# Side-chain changes in a minibinder against a thioredoxin domain-containing protein

Target, a thioredoxin domain-containing protein from Trebouxiophyceae: MHAHVPIHVHSGRSTDNQLSSSTAAEGATSAATPVGAKITSQAEATGPLVQQLNAEELEVAIAERDRPLIIDFFATWCGPCLLLAKELEKVAQELGDTIRVVKVDTDKNPMLSSQLQIQGLPTMVFVGMDKDKPALRTEGLLPAEVIKEIIEKEM

Starting binder, 90 residues: MLVEEFRRRILEYREENRVFYRMLLEVLEFMEEFFRRRPANYRTLIRFMRAFNRFMRRKSKRRVFNDYSNEISEFALEYMRDWFRERRRR

A model of the two together, with the target as the first chain:
Amino acid sequence: MHAHVPIHVHSGRSTDNQLSSSTAAEGATSAATPVGAKITSQAEATGPLVQQLNAEELEVAIAERDRPLIIDFFATWCGPCLLLAKELEKVAQELGDTIRVVKVDTDKNPMLSSQLQIQGLPTMVFVGMDKDKPALRTEGLLPAEVIKEIIEKEM
Amino acid sequence: MLVEEFRRRILEYREENRVFYRMLLEVLEFMEEFFRRRPANYRTLIRFMRAFNRFMRRKSKRRVFNDYSNEISEFALEYMRDWFRERRRR
């Protein structure tokens, strides 16, 4: 079993999960964007800074990433998971578009959790841009400052 | 010293909740021993979290540790944050 993320990459699904391609949400493409403070892509208008993905959406996010991706595996009953979520929101806010942070509910995605052998919560997976480098996995709670250092040094 | 600072912080629980105070002393002793003579870098904290999770699993056989697991996790988070900040400034 590799320490890297064993999620199967399906190279044909790049467009279905891109928010700008769905066009149903407010803050659509810049050509059709309503008058407002921001005319950019839908990333800032799509809800919380850290998006929750299901297993299929995660697979696409990994395969199509154009920046380092941090994945937070959590469960709603997990107290330390709530603490980590707050730290990751700080990281996402501070690092902006240089990274992407997503989260996955392990109870809603039991097959993915089993495939990845998620044994402790929270678990973070740091997926860099080098596809030959295994993803780094950490179990447990880490402060935002430490997470940023990991991103800088390992990704 | 960071350990002595944290010992002072937890003194406020000594009269309010002696059981929790004693638990935090156990956690602090574990953290002091773990960080003794270890390098000041993020890899130490990654290793710490693995060791801390094992420590907490062992302690979870005591109901009181389970009841305060969130507070203990926040305590560990505060310690890691301060430890990391102090080490980076050197």

The site on the target comprised a strand at Thr138 and Glu139, the loop from Gly140 to Pro143, and helical stretches spanning Gly79 to Lys90 and Glu145 to Glu154. The binder met it with helices 3 and 4. All structures and binding effects here were computed, and none were measured.

Each trial changed the incumbent, the best design up to that point.

## 1. Position 77

Valine in place of Leu77, on binder helix 4, was predicted to diminish binding sharply. Leucine had packed against the target's Glu87, Leu141 and Pro143, while valine reached only the last two. Its shorter, branched side chain probably filled the space less well.

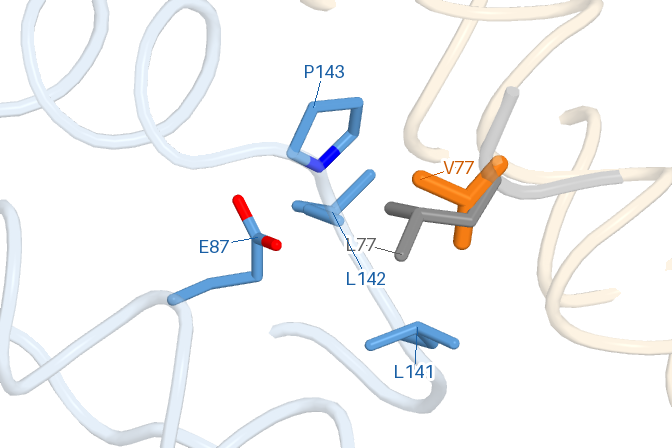
Valine (orange) in place of Leu77 (gray), with target residues Glu87, Leu141, Leu142 and Pro143 in blue. The close-ups each come from a single predicted structure, whose polar contacts are dashed; the discussion ignores those that don't recur across predictions.

## 2. Position 81

With asparagine in place of Arg81, on helix 4, computed binding went down. The pose shifted, and salt bridges to the target's Glu87 and Glu145 vanished, leaving only the contact with Pro143. Losing them apparently outweighed any relief from repulsion by the target's Lys90.

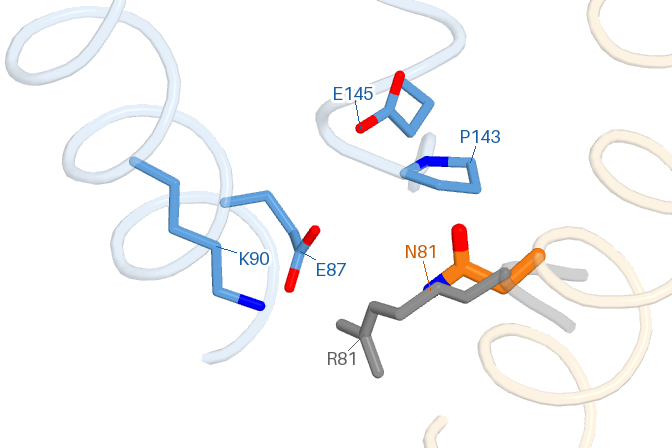
Asparagine in place of Arg81, with target Glu87, Lys90, Pro143 and Glu145.

## 3. Position 77

Proline in place of Leu77 was predicted to bind far more weakly, and no reliable pose emerged. Proline lacks leucine's reach and a backbone amide hydrogen, so it may have disrupted both the packing and helix 4.

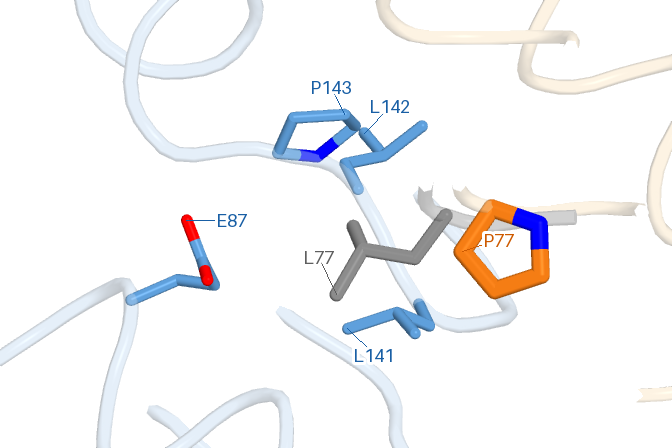
Proline in place of Leu77, with target Glu87, Leu141, Leu142 and Pro143.

## 4. Position 70

Aspartate in place of Asn70, on helix 4, left computed binding about level. Asparagine had rested on the target's Gly79, whereas aspartate only grazed Gly79, Pro80 and Leu83. That small contact seemed dispensable.

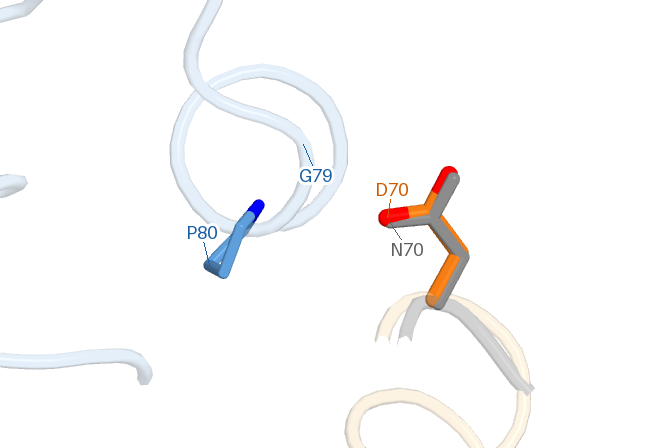
Aspartate in place of Asn70, with target Gly79 and Pro80.

## 5. Position 43

Predicted binding hardly moved with histidine in place of Arg43, on helix 3. A salt bridge to the target's Glu154 dwindled to a faint touch, suggesting that this charge pair contributed little.

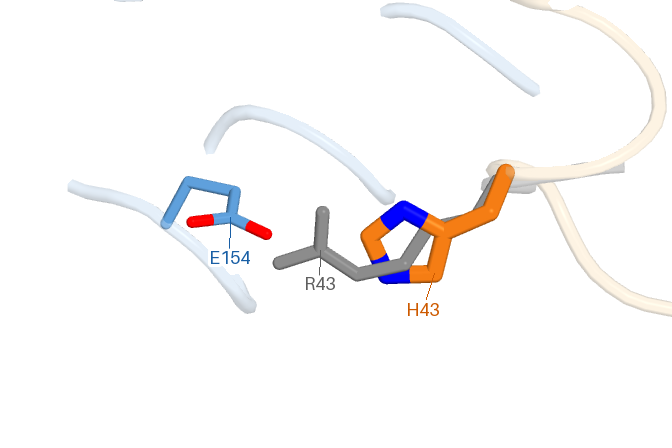
Histidine in place of Arg43, with target Glu154.

## 6. Position 84

Tryptophan in place of Phe84, on helix 4, was predicted to boost binding, and this design became the incumbent. Phenylalanine had packed on the target's Glu145, Val146 and Glu149, and tryptophan kept the last two. The larger ring may have covered them better, though the contacts alone did not explain the gain.

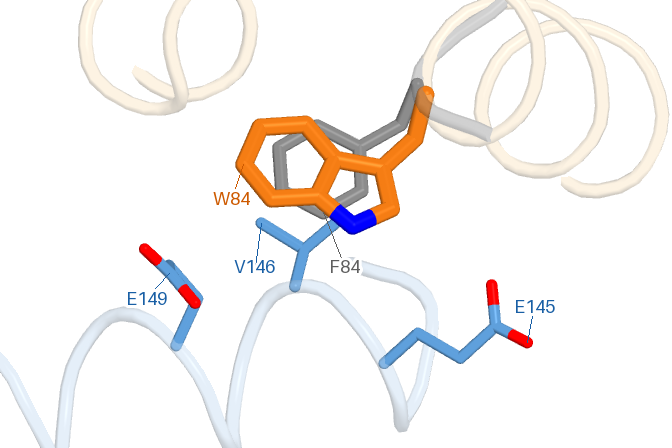
Tryptophan in place of Phe84, with target Glu145, Val146 and Glu149.

## 7. Position 73

Tryptophan in place of Ser73, on helix 4, made no appreciable difference to computed binding. It packed on the target's Pro80, which serine had only brushed. In the shifted pose, binder Glu74 gained target Leu83, but binder Ile46 and Met80 lost target Ile150 and Leu142, respectively, perhaps cancelling any benefit.

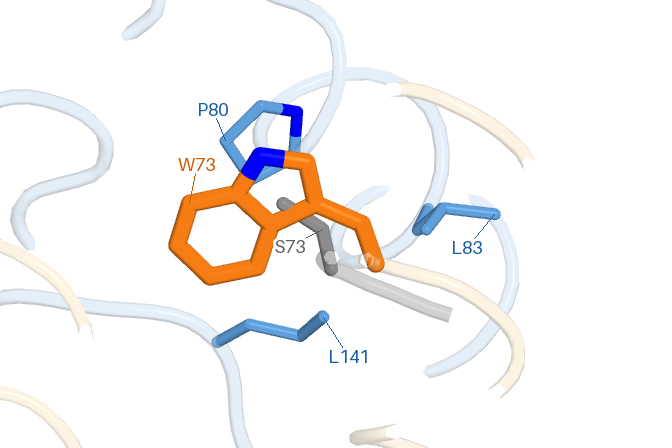
Tryptophan in place of Ser73, with target Pro80, Leu83 and Leu141.

## 8. Position 70

With tyrosine in place of Asn70, predicted binding held steady. The ring lay against the target's Gly79, Leu82 and Leu83, where asparagine had made only slight contact in the incumbent. The pose moved, bringing binder Glu74 onto Leu83 and parting binder Ile46 from target Ile150. Extra packing at this edge brought no evident net benefit.

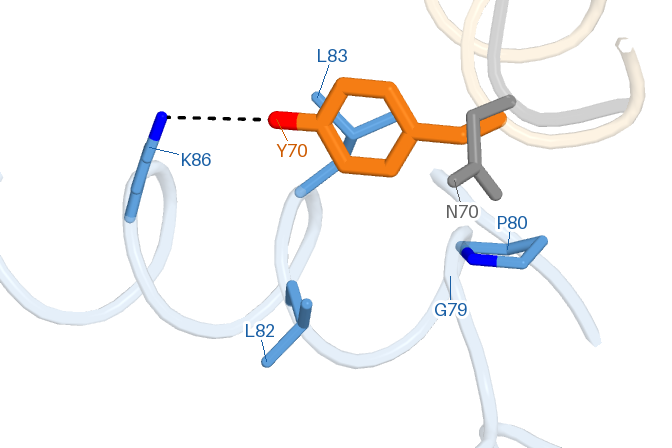
Tyrosine in place of Asn70, with target Gly79, Pro80, Leu82, Leu83 and Lys86.

## 9. Position 46

Methionine in place of Ile46, on helix 3, was predicted to bind more weakly. It kept the target's Thr138 but lost Ile150, and as the pose shifted, binder Met80 left target Leu142. Isoleucine's compact, branched shape probably fitted better than a flexible chain.

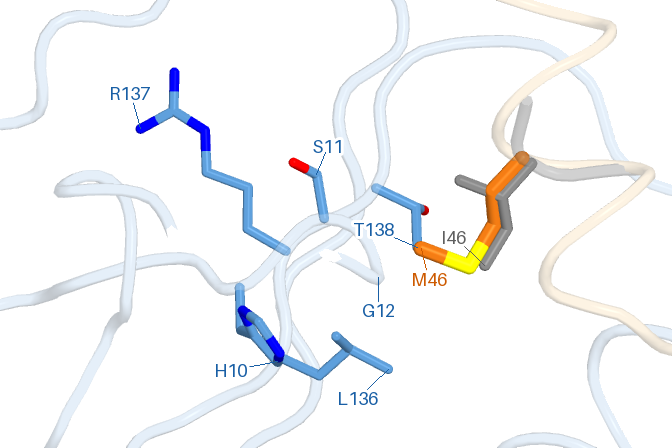
Methionine in place of Ile46, with target residues including Leu136, Arg137 and Thr138.

## 10. Position 85

Lysine in place of Arg85, on helix 4, left computed binding essentially unchanged. Arginine's salt bridge to the target's Glu145 disappeared, and lysine found no lasting partner. In the altered pose, binder Arg81 packed on Glu145 and binder Glu74 on target Leu83, possibly compensating.

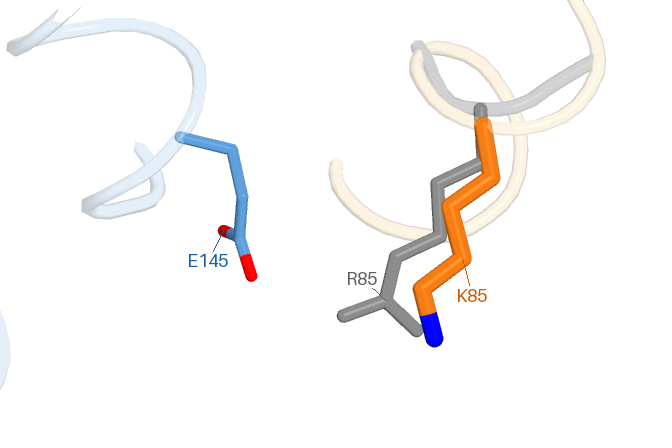
Lysine in place of Arg85, with target Glu145.

## 11. Position 81

Computed binding went down steeply with phenylalanine in place of Arg81, and no pose could be assigned with confidence. Arginine had paired with the target's Glu87 and packed on Pro143. Like asparagine, phenylalanine could not form the salt bridge, and its rigid ring may also have suited these charged surroundings poorly.

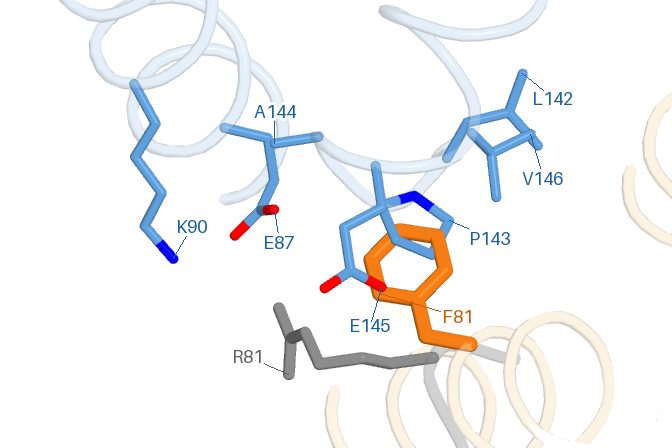
Phenylalanine in place of Arg81, overlaid on the incumbent's pose, with target residues including Glu87, Lys90, Pro143 and Glu145.

## 12. Position 42

Glycine in place of Tyr42, on helix 3, was predicted to diminish binding greatly. Tyrosine had packed on the target's Glu149, Ile150, Lys153 and Glu154 and hydrogen-bonded to Glu154, whereas glycine scarcely reached the two glutamates. The shifted binder gained contacts with target Glu139 and Leu142, which apparently could not replace the ring. Glycine may also have loosened the helix.

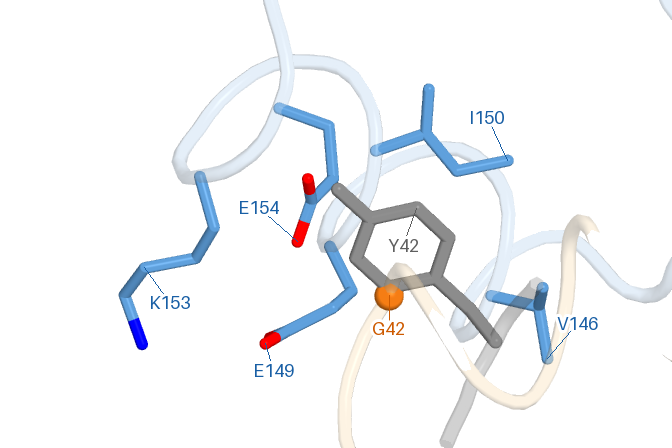
Glycine in place of Tyr42, with target Val146, Glu149, Ile150, Lys153 and Glu154.

## 13. Position 49

With alanine in place of Met49, on helix 3, computed binding went up, and this design became the incumbent, retaining Trp84. Methionine had lain against the target's Gly140 and Leu141, while alanine met Gly140 and Leu142.

The pose shifted. Binder Arg50 gained a salt bridge and a backbone-to-backbone hydrogen bond with target Glu139, and binder Asn53 hydrogen-bonded to the backbone of target Leu121, although binder Arg81 left target Pro143. The smaller side chain plausibly let helix 3 settle closer to the target's backbone.

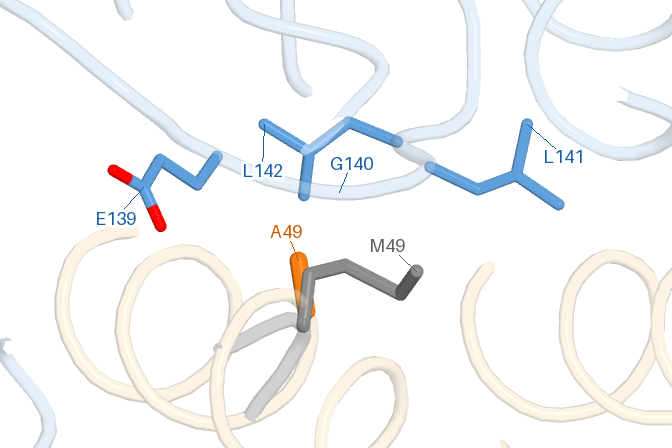
Alanine in place of Met49, with target Glu139, Gly140, Leu141 and Leu142.

## 14. Position 73

Tryptophan in place of Ser73, now alongside Ala49, produced no clear change in predicted binding. It turned glancing contacts with the target's Pro80 and Leu141 into packing, and binder Arg88 paired with target Glu145 as the pose moved. The contacts did not explain why these additions brought no gain.

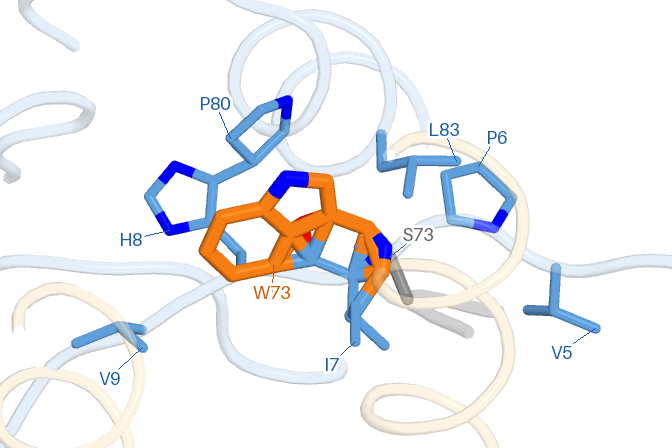
Tryptophan in place of Ser73, with target Val5 to Val9, Pro80 and Leu83.

## 15. Position 45

Computed binding stayed much the same with methionine in place of Leu45, on helix 3. It kept the target's Val146 and added Pro143. Binder Arg81 regained Pro143 and binder Arg88 paired with target Glu149, but binder Met80 lost target Leu142. Either nonpolar side chain seemed adequate.

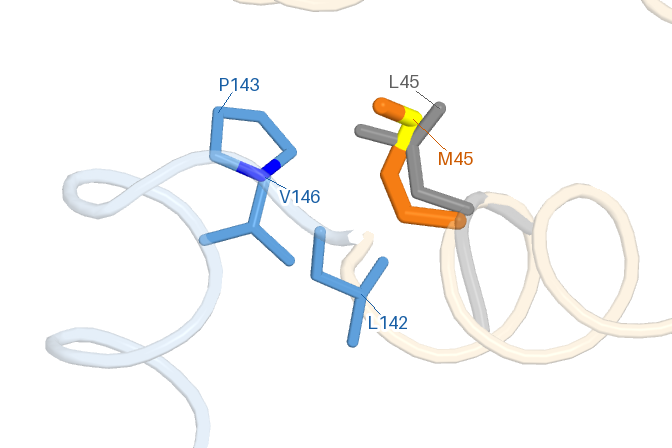
Methionine in place of Leu45, with target Leu142, Pro143 and Val146.

## 16. Position 50

Glutamine in place of Arg50, on helix 3, was predicted to bind about as tightly as the incumbent. A hydrogen bond replaced the salt bridge to the target's Glu139, while the packing and backbone hydrogen bond persisted. The charge itself therefore appeared unnecessary.

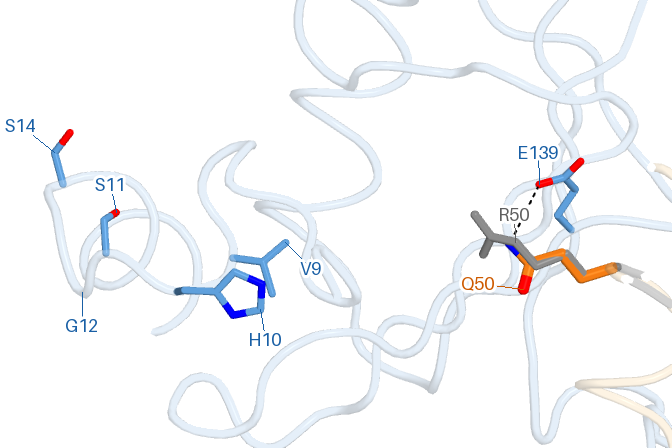
Glutamine in place of Arg50, with target residues including His10, Ser11 and Glu139.

## 17. Position 74

Alanine in place of Glu74, on helix 4, had little effect on computed binding. Packing against the target's Leu83 faded to a light touch, so that contact probably mattered little.

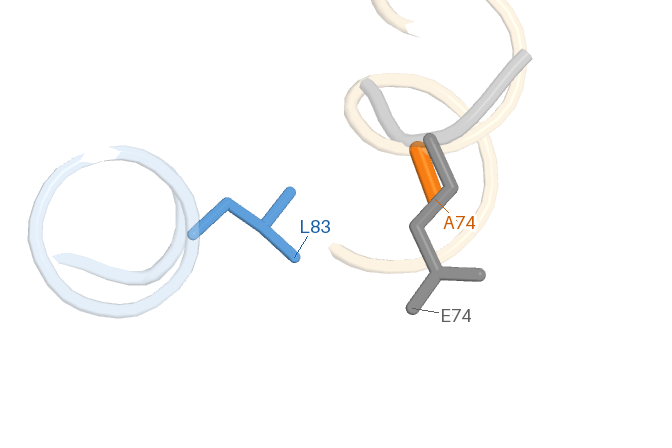
Alanine in place of Glu74, with target Leu83.

## 18. Position 71

With glycine in place of Glu71, on helix 4, predicted binding was about the same. Neither residue made a persistent contact with the target, and the helix seemed to tolerate glycine here.

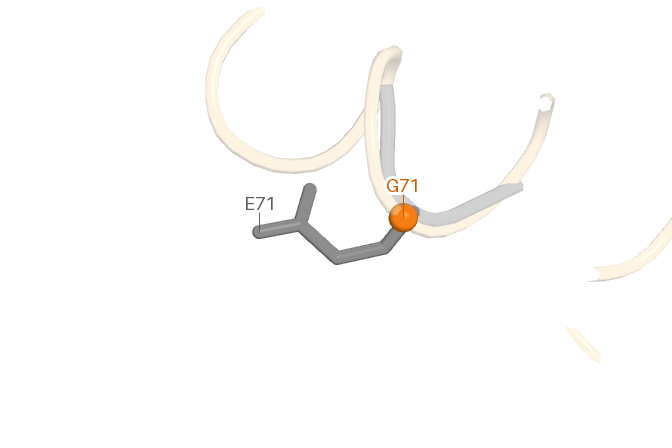
Glycine in place of Glu71, with no target residue near enough to be drawn.

## The final design

The best design came from trial 13 and carried tryptophan in place of Phe84 and alanine in place of Met49. It was predicted to bind far more tightly than the starting design, with a confidently modelled interface.

Final binder: MLVEEFRRRILEYREENRVFYRMLLEVLEFMEEFFRRRPANYRTLIRFARAFNRFMRRKSKRRVFNDYSNEISEFALEYMRDWWRERRRR

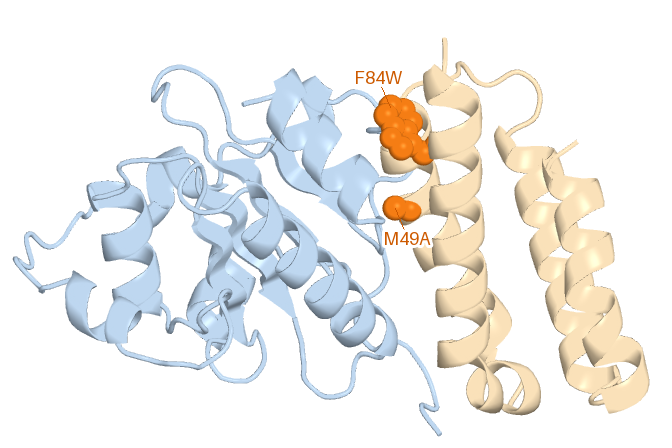
The final complex, with the target in pale blue, the binder in pale orange and the changed side chains as orange spheres.

## What this target wants

The predictions favored aromatic side chains against the target's Glu145 to Glu154 helix: tyrosine at binder position 42, and tryptophan over phenylalanine at 84. They favored branched nonpolar residues with enough reach, namely Ile46 against target Thr138 and Ile150, and Leu77 against target Glu87, Leu141 and Pro143. Binder position 81 did best with arginine, paired with target Glu87. Opposite target Gly140, a small residue was preferred at binder position 49, apparently letting its neighbors hydrogen-bond to the target's backbone.

Binder positions 43, 45, 50, 70, 71, 73, 74 and 85 tolerated the changes tried, and added bulk at 70 or 73 brought no predicted gain. The predictions argued against glycine at 42, methionine at 46, valine or proline at 77, and asparagine or phenylalanine at 81.